The binder covered a surface of the archaeal nascent polypeptide-associated complex protein made up of a methionine-rich N-terminal loop, the helix after it and the face of a neighboring β-sheet.

Target sequence: MMPGMGRMNPRMMKKLQKQLQNSTEEIDATEVIIRTKDKEIYFSNPSVSSMNMMGQQSYQIVGEPQERGLSDGEETSSIPDEDIELVASQAGVSKEKAKEALEECGGEPAEAIIKLMGG

Starting sequence of the 79-residue minibinder: SAQARRNERIVLDTISDYYGEIVEVLKKARTKAELQAYARRVLKRFLRRHGIKGVTKRNLALMSVRLYRYLTVLRAMLQ

The predicted pose of the binder on its target:
């Protein structure tokens, strides 16, 4: 009987299932993060599985991806100390408060001073 | 889980029902992407032909990935 004329026979089906089981692993992941040069692709509660065939390892991820920035507050992590001191002195607040305000204002001292003084 | 067992049955029945076509597809030089697309298409055909409704997007993706993996194993077995 030609293989293309009907259903796969049960013995070959069992062999196929066993072979997949031997080459596949389910990974109980809570998240997957794919970090690129300019962004992160984030999966919450994905289904993750791996397959090893003849020494080649591959992974499949099933879920809803979300994109997010590579470095939260990267602009603020480069805030010069003199800007922090300027905002703190002009607004009459601690350096910690001044830094927090600068981070919220994209590193702009004038905006941070206004925010801290005017409320 | 009961859903995982149902998904597995659908995948295996797809292979069984379309075995002849699958063998012919696997004989050709296919990229990974082409075989993944084929797995999704033949799975959807099985679902439509058997009137299987209510398959979530996530379960369809899970079954498609599972079927693709079976096809890669089957191709190796047929060499």
């Amino acid at each position: 009987m030609m293989p293309g004329m009907g259903r796969m026979n049960p013995r070959m089906m069992k062999k196929l299932q066993k072979q997949l089981q031997n080459s596949t692993e389910e990974i109980d992941a809570t998240e997957v993060i794919i970090r690129t040069k300019d962004k992160e692709i984030y999966f919450s509660n994905p289904s993750v599985s791996s397959m090893n065939m003849m020494g080649q390892q591959s992974y499949q991820i099933v879920g809803e991806p979300q994109e997010r920035g590579l470095s939260d507050g990267e602009e603020t992590s480069s805030i010069p100390d003199e800007d922090i001191e300027l905002v703190a002195s002009q607004a009459g607040v601690s350096k910690e408060k001044a830094k927090e305000a600068l981070e919220e204002c994209g590193g702009e001292p004038a905006e941070a001073i206004i925010k801290l003084m005017g409320g | 889980s009961a859903q995982a067992r149902r998904n597995e049955r659908i995948v295996l029945d797809t292979i069984s029902d379309y075995y002849g076509e699958i063998v012919e597809v696997l004989k050709k030089a296919r990229t990974k992407a082409e075989l993944q697309a084929y797995a999704r298409r033949v799975l959807k055909r099985f679902l439509r032909r058997h009137g299987i409704k209510g398959v979530t997007k996530r379960n369809l993706a899970l079954m498609s990935v599972r079927l693709y993996r079976y096809l890669t194993v089957l191709r190796a077995m047929l060499q």

All structures were modelled, and every statement about binding reflects a prediction rather than a measurement. The binder's first helix lay by the target's loop and helix, while its third ran across both helix and sheet. Each mutant was made from, and compared with, the best binder so far, called the template.

The first mutant, Tyr19→Leu + Arg66→Gly, had reduced predicted binding. Leu19 kept the tyrosine's contact with target Met8 and added Gly6 and Arg7, but Gly66 gave up the arginine's packing against target Leu20. Binder Arg58 also lost its hydrogen bond to target Ser47. Glycine removes a side chain and tends to loosen helices, a plausible cause, although the edits were not separated.

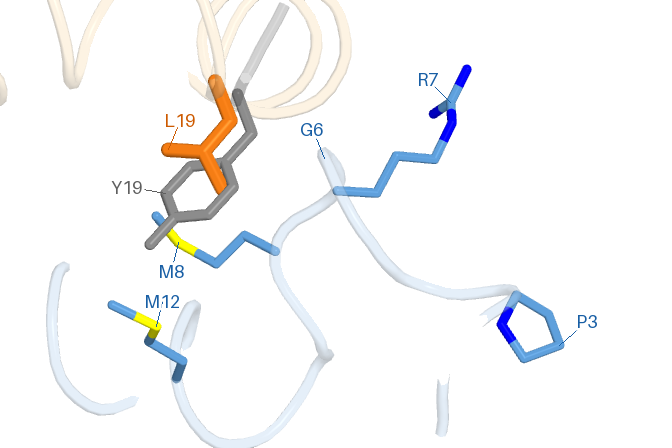
Tyr19→Leu, with the old side chain in gray, the new one in orange and target residues, including Gly6, Arg7 and Met8, in blue. Here and below, any dashes link polar atoms that lie close in one sampled model; the discussion ignores those that don't recur across predictions.

Gln36→Ser + Met77→Thr reduced predicted binding. Met77 had rested against Met12, Lys15 and Leu16 of the target helix, whereas the short, branched threonine only grazed target Gln19. In the binder's second helix, Ser36 lost a marginal contact with target Gln60. The missing methionine packing seemed the likelier cause.

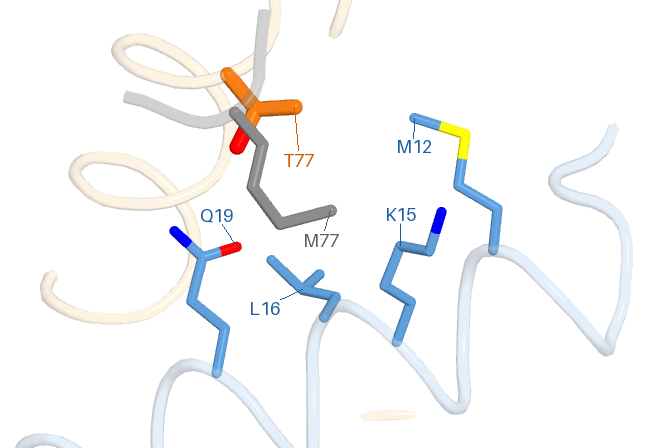
Met77→Thr beside target Met12, Lys15, Leu16 and Gln19.

With Asp17→Pro + Met77→Arg, predicted binding was sharply reduced, and the binder could not be placed reliably. Asp17 had formed a salt bridge with target Arg7. Proline could have disrupted the first helix, and arginine would have brought charge to the largely nonpolar site of Met77.

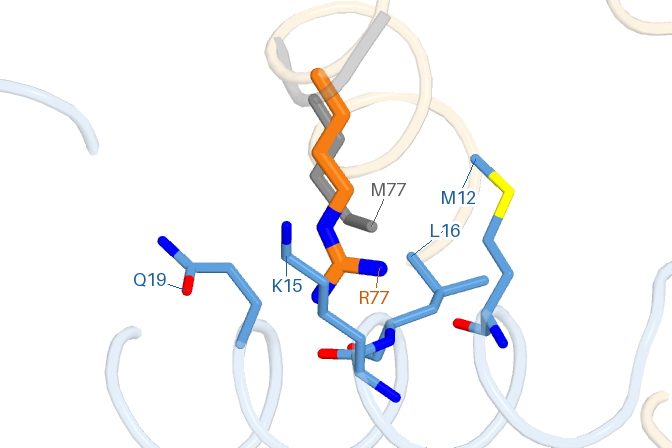
Met77→Arg laid onto the template's pose, with target Met12, Lys15, Leu16 and Gln19.

Predicted binding was greatly reduced by Tyr19→Asn + Tyr70→Trp. In the template, Tyr19 touched target Met8, and Tyr70 lay against target Leu16, Gln17 and Leu20. The mutant gave no dependable model, so lost packing at one site could not be distinguished from crowding at the other.

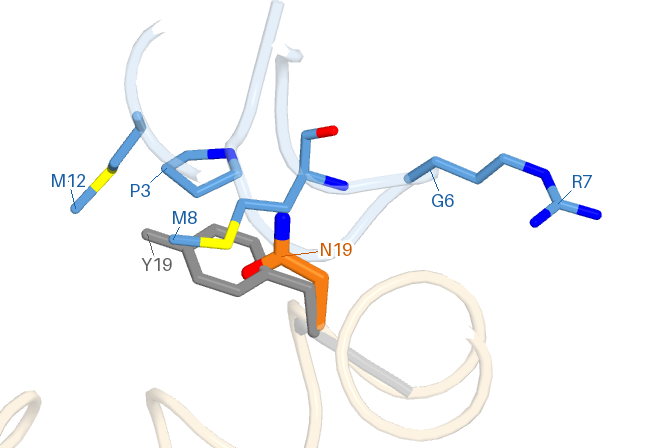
Tyr19→Asn laid onto the template's pose, near target Gly6, Arg7 and Met8.

The pair Tyr70→Phe + Val73→Glu strongly reduced predicted binding and left the binder's position uncertain. Val73 had nestled among target Leu16, Gln19 and Leu20, where burying a carboxylate would be costly. The loss of the Tyr70 hydroxyl was not tested alone and may also have mattered.

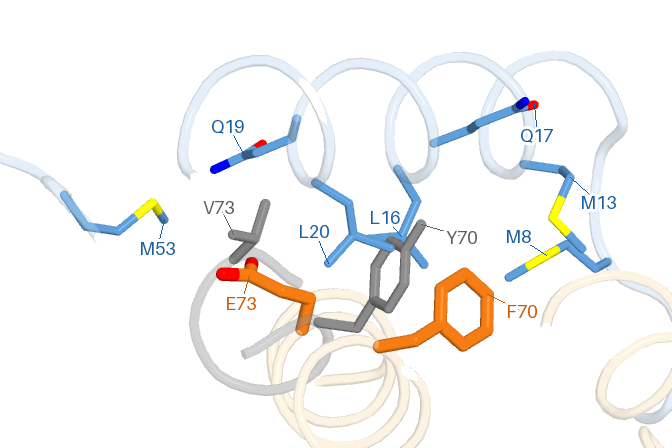
Tyr70→Phe + Val73→Glu with target Leu16, Gln17, Gln19 and Leu20.

Tyr19→Trp left predicted binding essentially unchanged. The larger ring reached target Arg7 and Met12 as well as Met8, but binder Met77 lost its own contact with Met12, so gain and loss may have cancelled. The template kept its tyrosine.

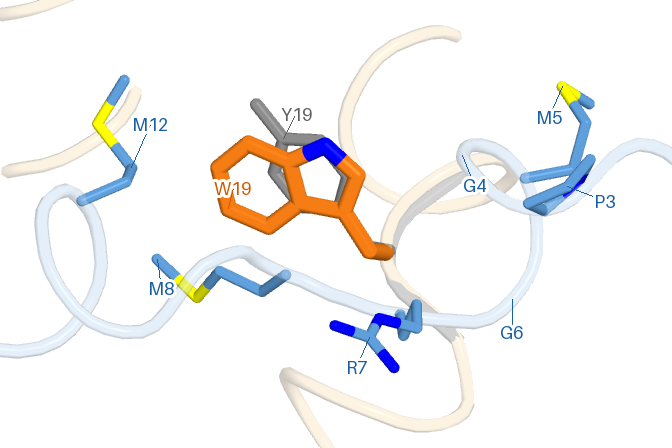
Tyr19→Trp beside target residues including Arg7, Met8 and Met12.

For Tyr70→Leu, predicted binding was greatly reduced. No trustworthy complex emerged, but this single edit suggested that a smaller, branched side chain could not replace the broad ring lying across target Leu16, Gln17 and Leu20. Hydrophobicity alone was apparently not enough.

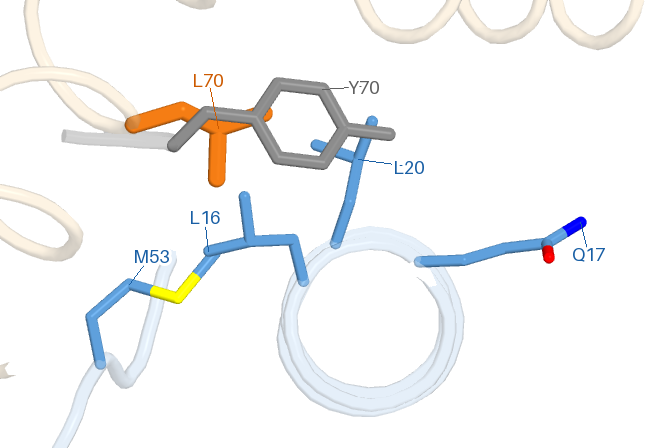
Tyr70→Leu with target Leu16, Gln17, Leu20 and Met53.

The mutant Gln36→Asn + Leu62→Thr showed reduced predicted binding. Binder Leu62 had packed against Val62 on the target sheet, while the smaller, more polar threonine merely brushed that valine and target Ser47. Asn36 lost the glutamine's faint contact with target Gln60. Poorer nonpolar cover of the sheet was a plausible explanation.

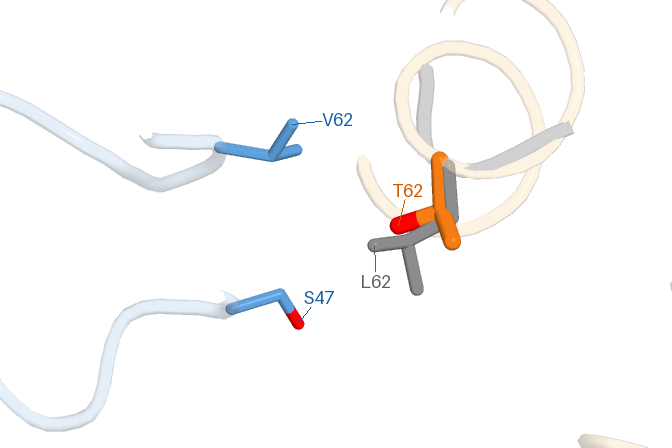
Leu62→Thr opposite target Ser47 and Val62.

Tyr70→Met + Leu78→Val reduced predicted binding. Met70 held on to target Leu20 but not Leu16 or Gln17, and Val78 scarcely reached target Met12, the leucine's former partner. The setback was smaller than with Leu70, perhaps because flexible methionine fitted the site more easily.

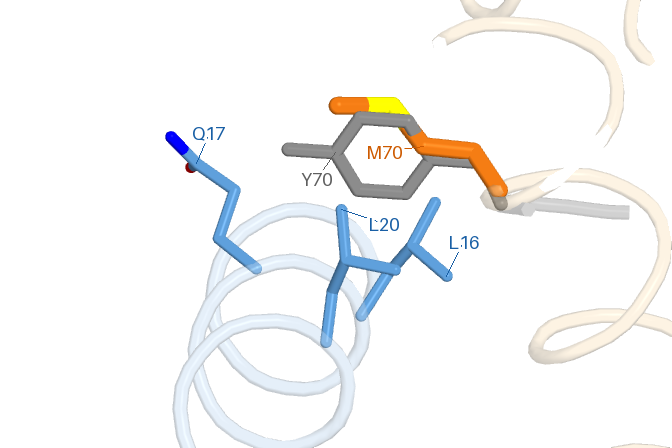
Tyr70→Met beside target Leu16, Gln17 and Leu20.

After Glu8→Phe + Arg58→Asp, predicted binding was severely reduced, with no reliable arrangement of the chains. Glu8 had only skimmed target Gln17, whereas Arg58 had hydrogen-bonded to target Ser47 and the Asn45 backbone. Aspartate lacks arginine's reach and donor groups, though either edit could have contributed.

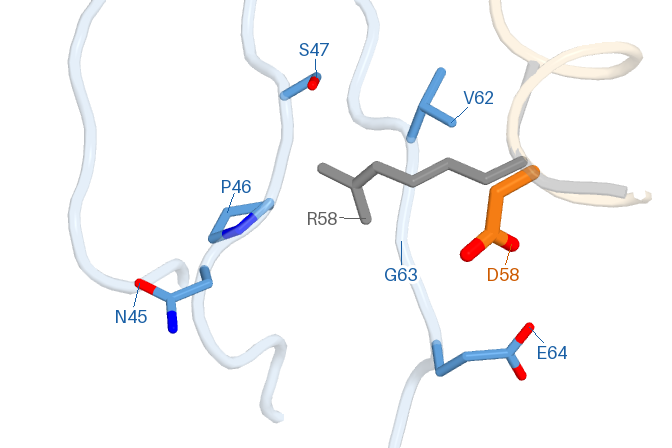
Arg58→Asp laid onto the template's pose, near target Asn45, Ser47 and Glu64.

On its own, Arg58→Val reduced predicted binding. Valine made no lasting contact with the target, which suggested that the arginine's hydrogen bonds helped to secure this end of the third helix.

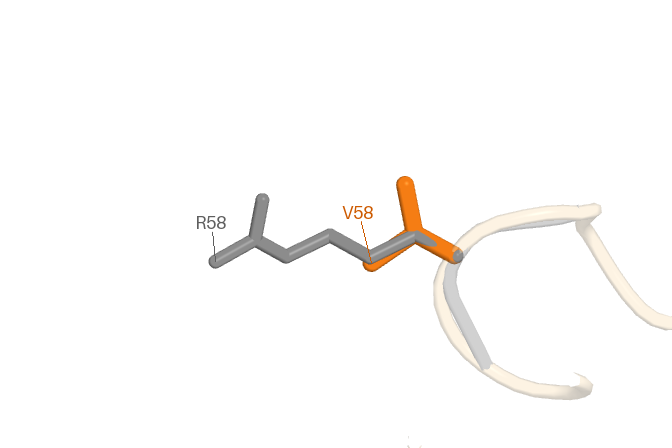
Arg58→Val with the template laid onto the new pose and no target residue near enough to draw.

With Ser16→Gln + Ala29→Val, predicted binding was improved, and this mutant became the template. Ser16 had hardly reached target Arg7, Met8 and Met13. The longer glutamine packed against them and hydrogen-bonded to the Met8 backbone. Binder Thr72 and Leu74 gained contacts with target Met53 and Met8, respectively, while binder Leu12 lost target Met13. Loop position 29 stayed clear of the target, making Gln16 the likelier, though unproven, contributor.

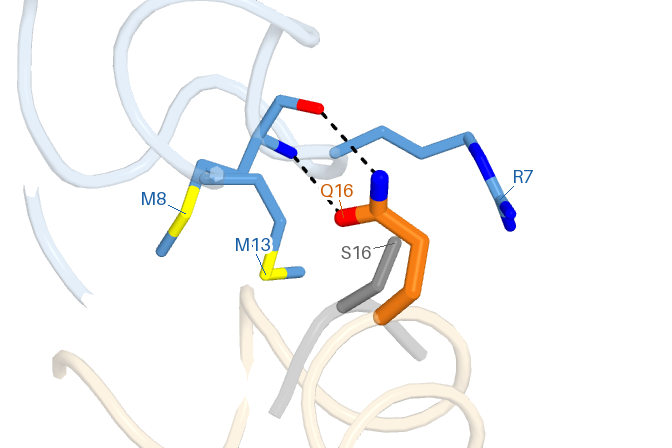
Ser16→Gln among target Arg7, Met8 and Met13.

Glu8→Tyr sharply reduced predicted binding, even though a glancing contact with target Gln17 became a hydrogen bond. Elsewhere, binder Arg66 lost its packing against target Leu20, and binder Arg69 against target Ser49 and Ser50. The binder may have shifted, but the local contacts did not explain so large an effect.

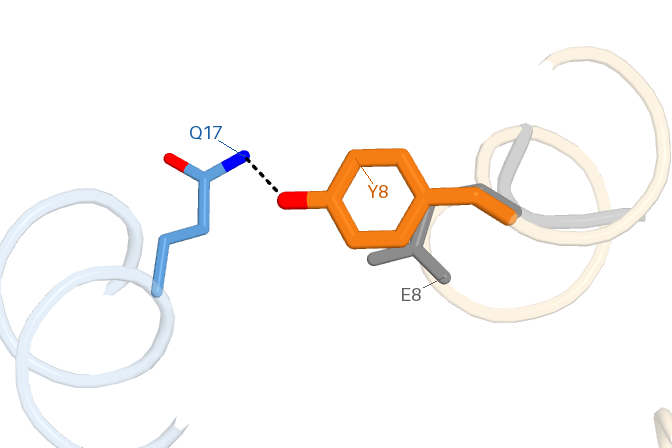
Glu8→Tyr next to target Gln17.

Predicted binding was reduced for Arg66→Tyr + Tyr68→Thr. Tyr66 lost the arginine's contact with target Leu20 and only brushed Glu26, while Thr68 lost a slight contact with target Gln60. Binder Thr72 also parted from target Met53. Removing a positive charge near target Glu26 may have added to the cost.

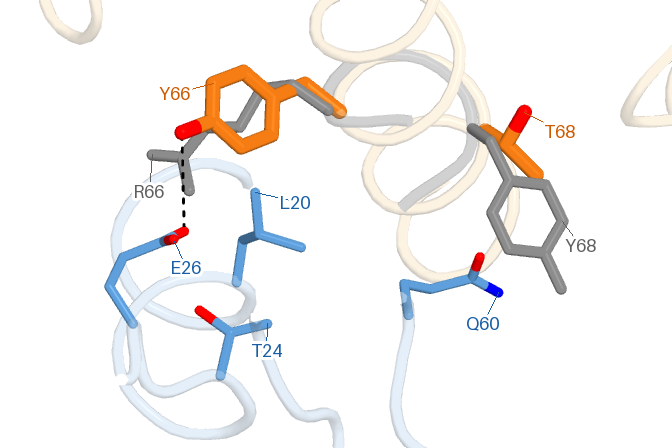
Arg66→Tyr + Tyr68→Thr with target Leu20, Thr24, Glu26 and Gln60.

The combination Lys32→Pro + Arg66→Lys improved predicted binding, and both edits entered the template. Lys66 preserved the charge and the packing against target Leu20, while position 32 made no steady target contact before or after. Binder Arg69 gained a salt bridge with target Glu26, and binder Leu12 and Ala61 picked up target Met13 and Val62, respectively, although Arg58 lost its bond to target Ser47. Either edit could have prompted this resettling.

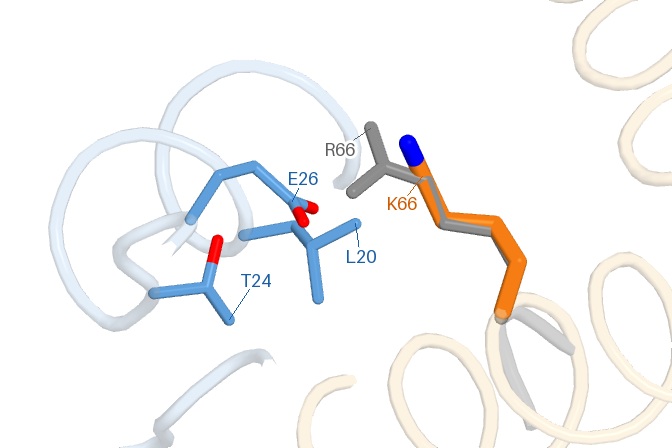
Arg66→Lys near target Leu20, Thr24 and Glu26.

Arg69→Gln improved predicted binding and was retained. Glutamine kept the hydrogen bonds to target Ser49 and Gln60 and the packing against Met51. The salt bridge with target Glu26 passed from binder Arg69 to Lys66, and binder Tyr68 gained contact with target Met51. A shorter, neutral amide may have satisfied the sheet while freeing the glutamate for the lysine.

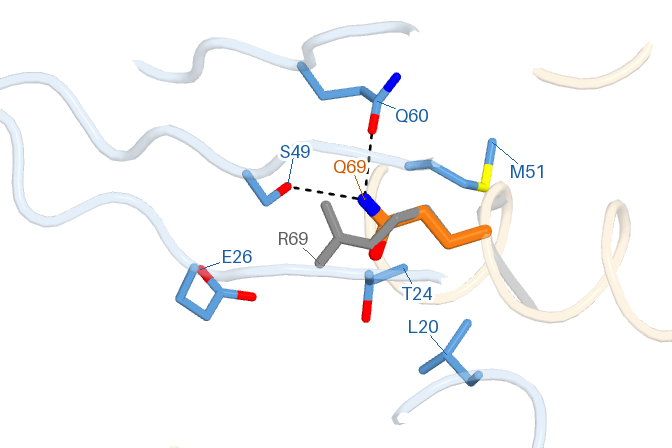
Arg69→Gln with target residues including Glu26, Ser49, Met51 and Gln60.

The best design thus carried Ser16→Gln + Ala29→Val + Lys32→Pro + Arg66→Lys + Arg69→Gln. Its predicted binding was greatly improved over the start, and its interface was modelled with confidence.

Final sequence: SAQARRNERIVLDTIQDYYGEIVEVLKKVRTPAELQAYARRVLKRFLRRHGIKGVTKRNLALMSVKLYQYLTVLRAMLQ

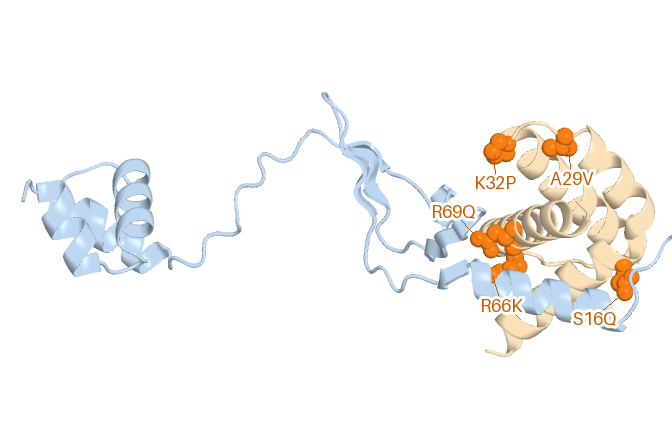
The final complex, with the target in pale blue, the binder in pale orange and side chains that differ from the start as orange spheres.

Against the target helix, the predictions favored a largely nonpolar binder face: tyrosine at 70 and valine at 73 over target Leu16 and Leu20, followed by methionine at 77 and leucine at 78 near target Met12. Over the sheet, they favored a long hydrogen-bond donor at 58, leucine at 62, lysine at 66 to pair with target Glu26, and glutamine at 69 for target Ser49 and Gln60. At the N-terminal loop, the preferred designs reached the target Met8 backbone with glutamine at 16, and either tyrosine or tryptophan served at 19.

Single edits argued against tyrosine at binder position 8, valine at 58 and leucine at 70. Paired edits argued, less directly, against charge at 73 or 77, shorter side chains at 62, 77 or 78, loss of the positive charge at 66, and proline at 17 within the first helix.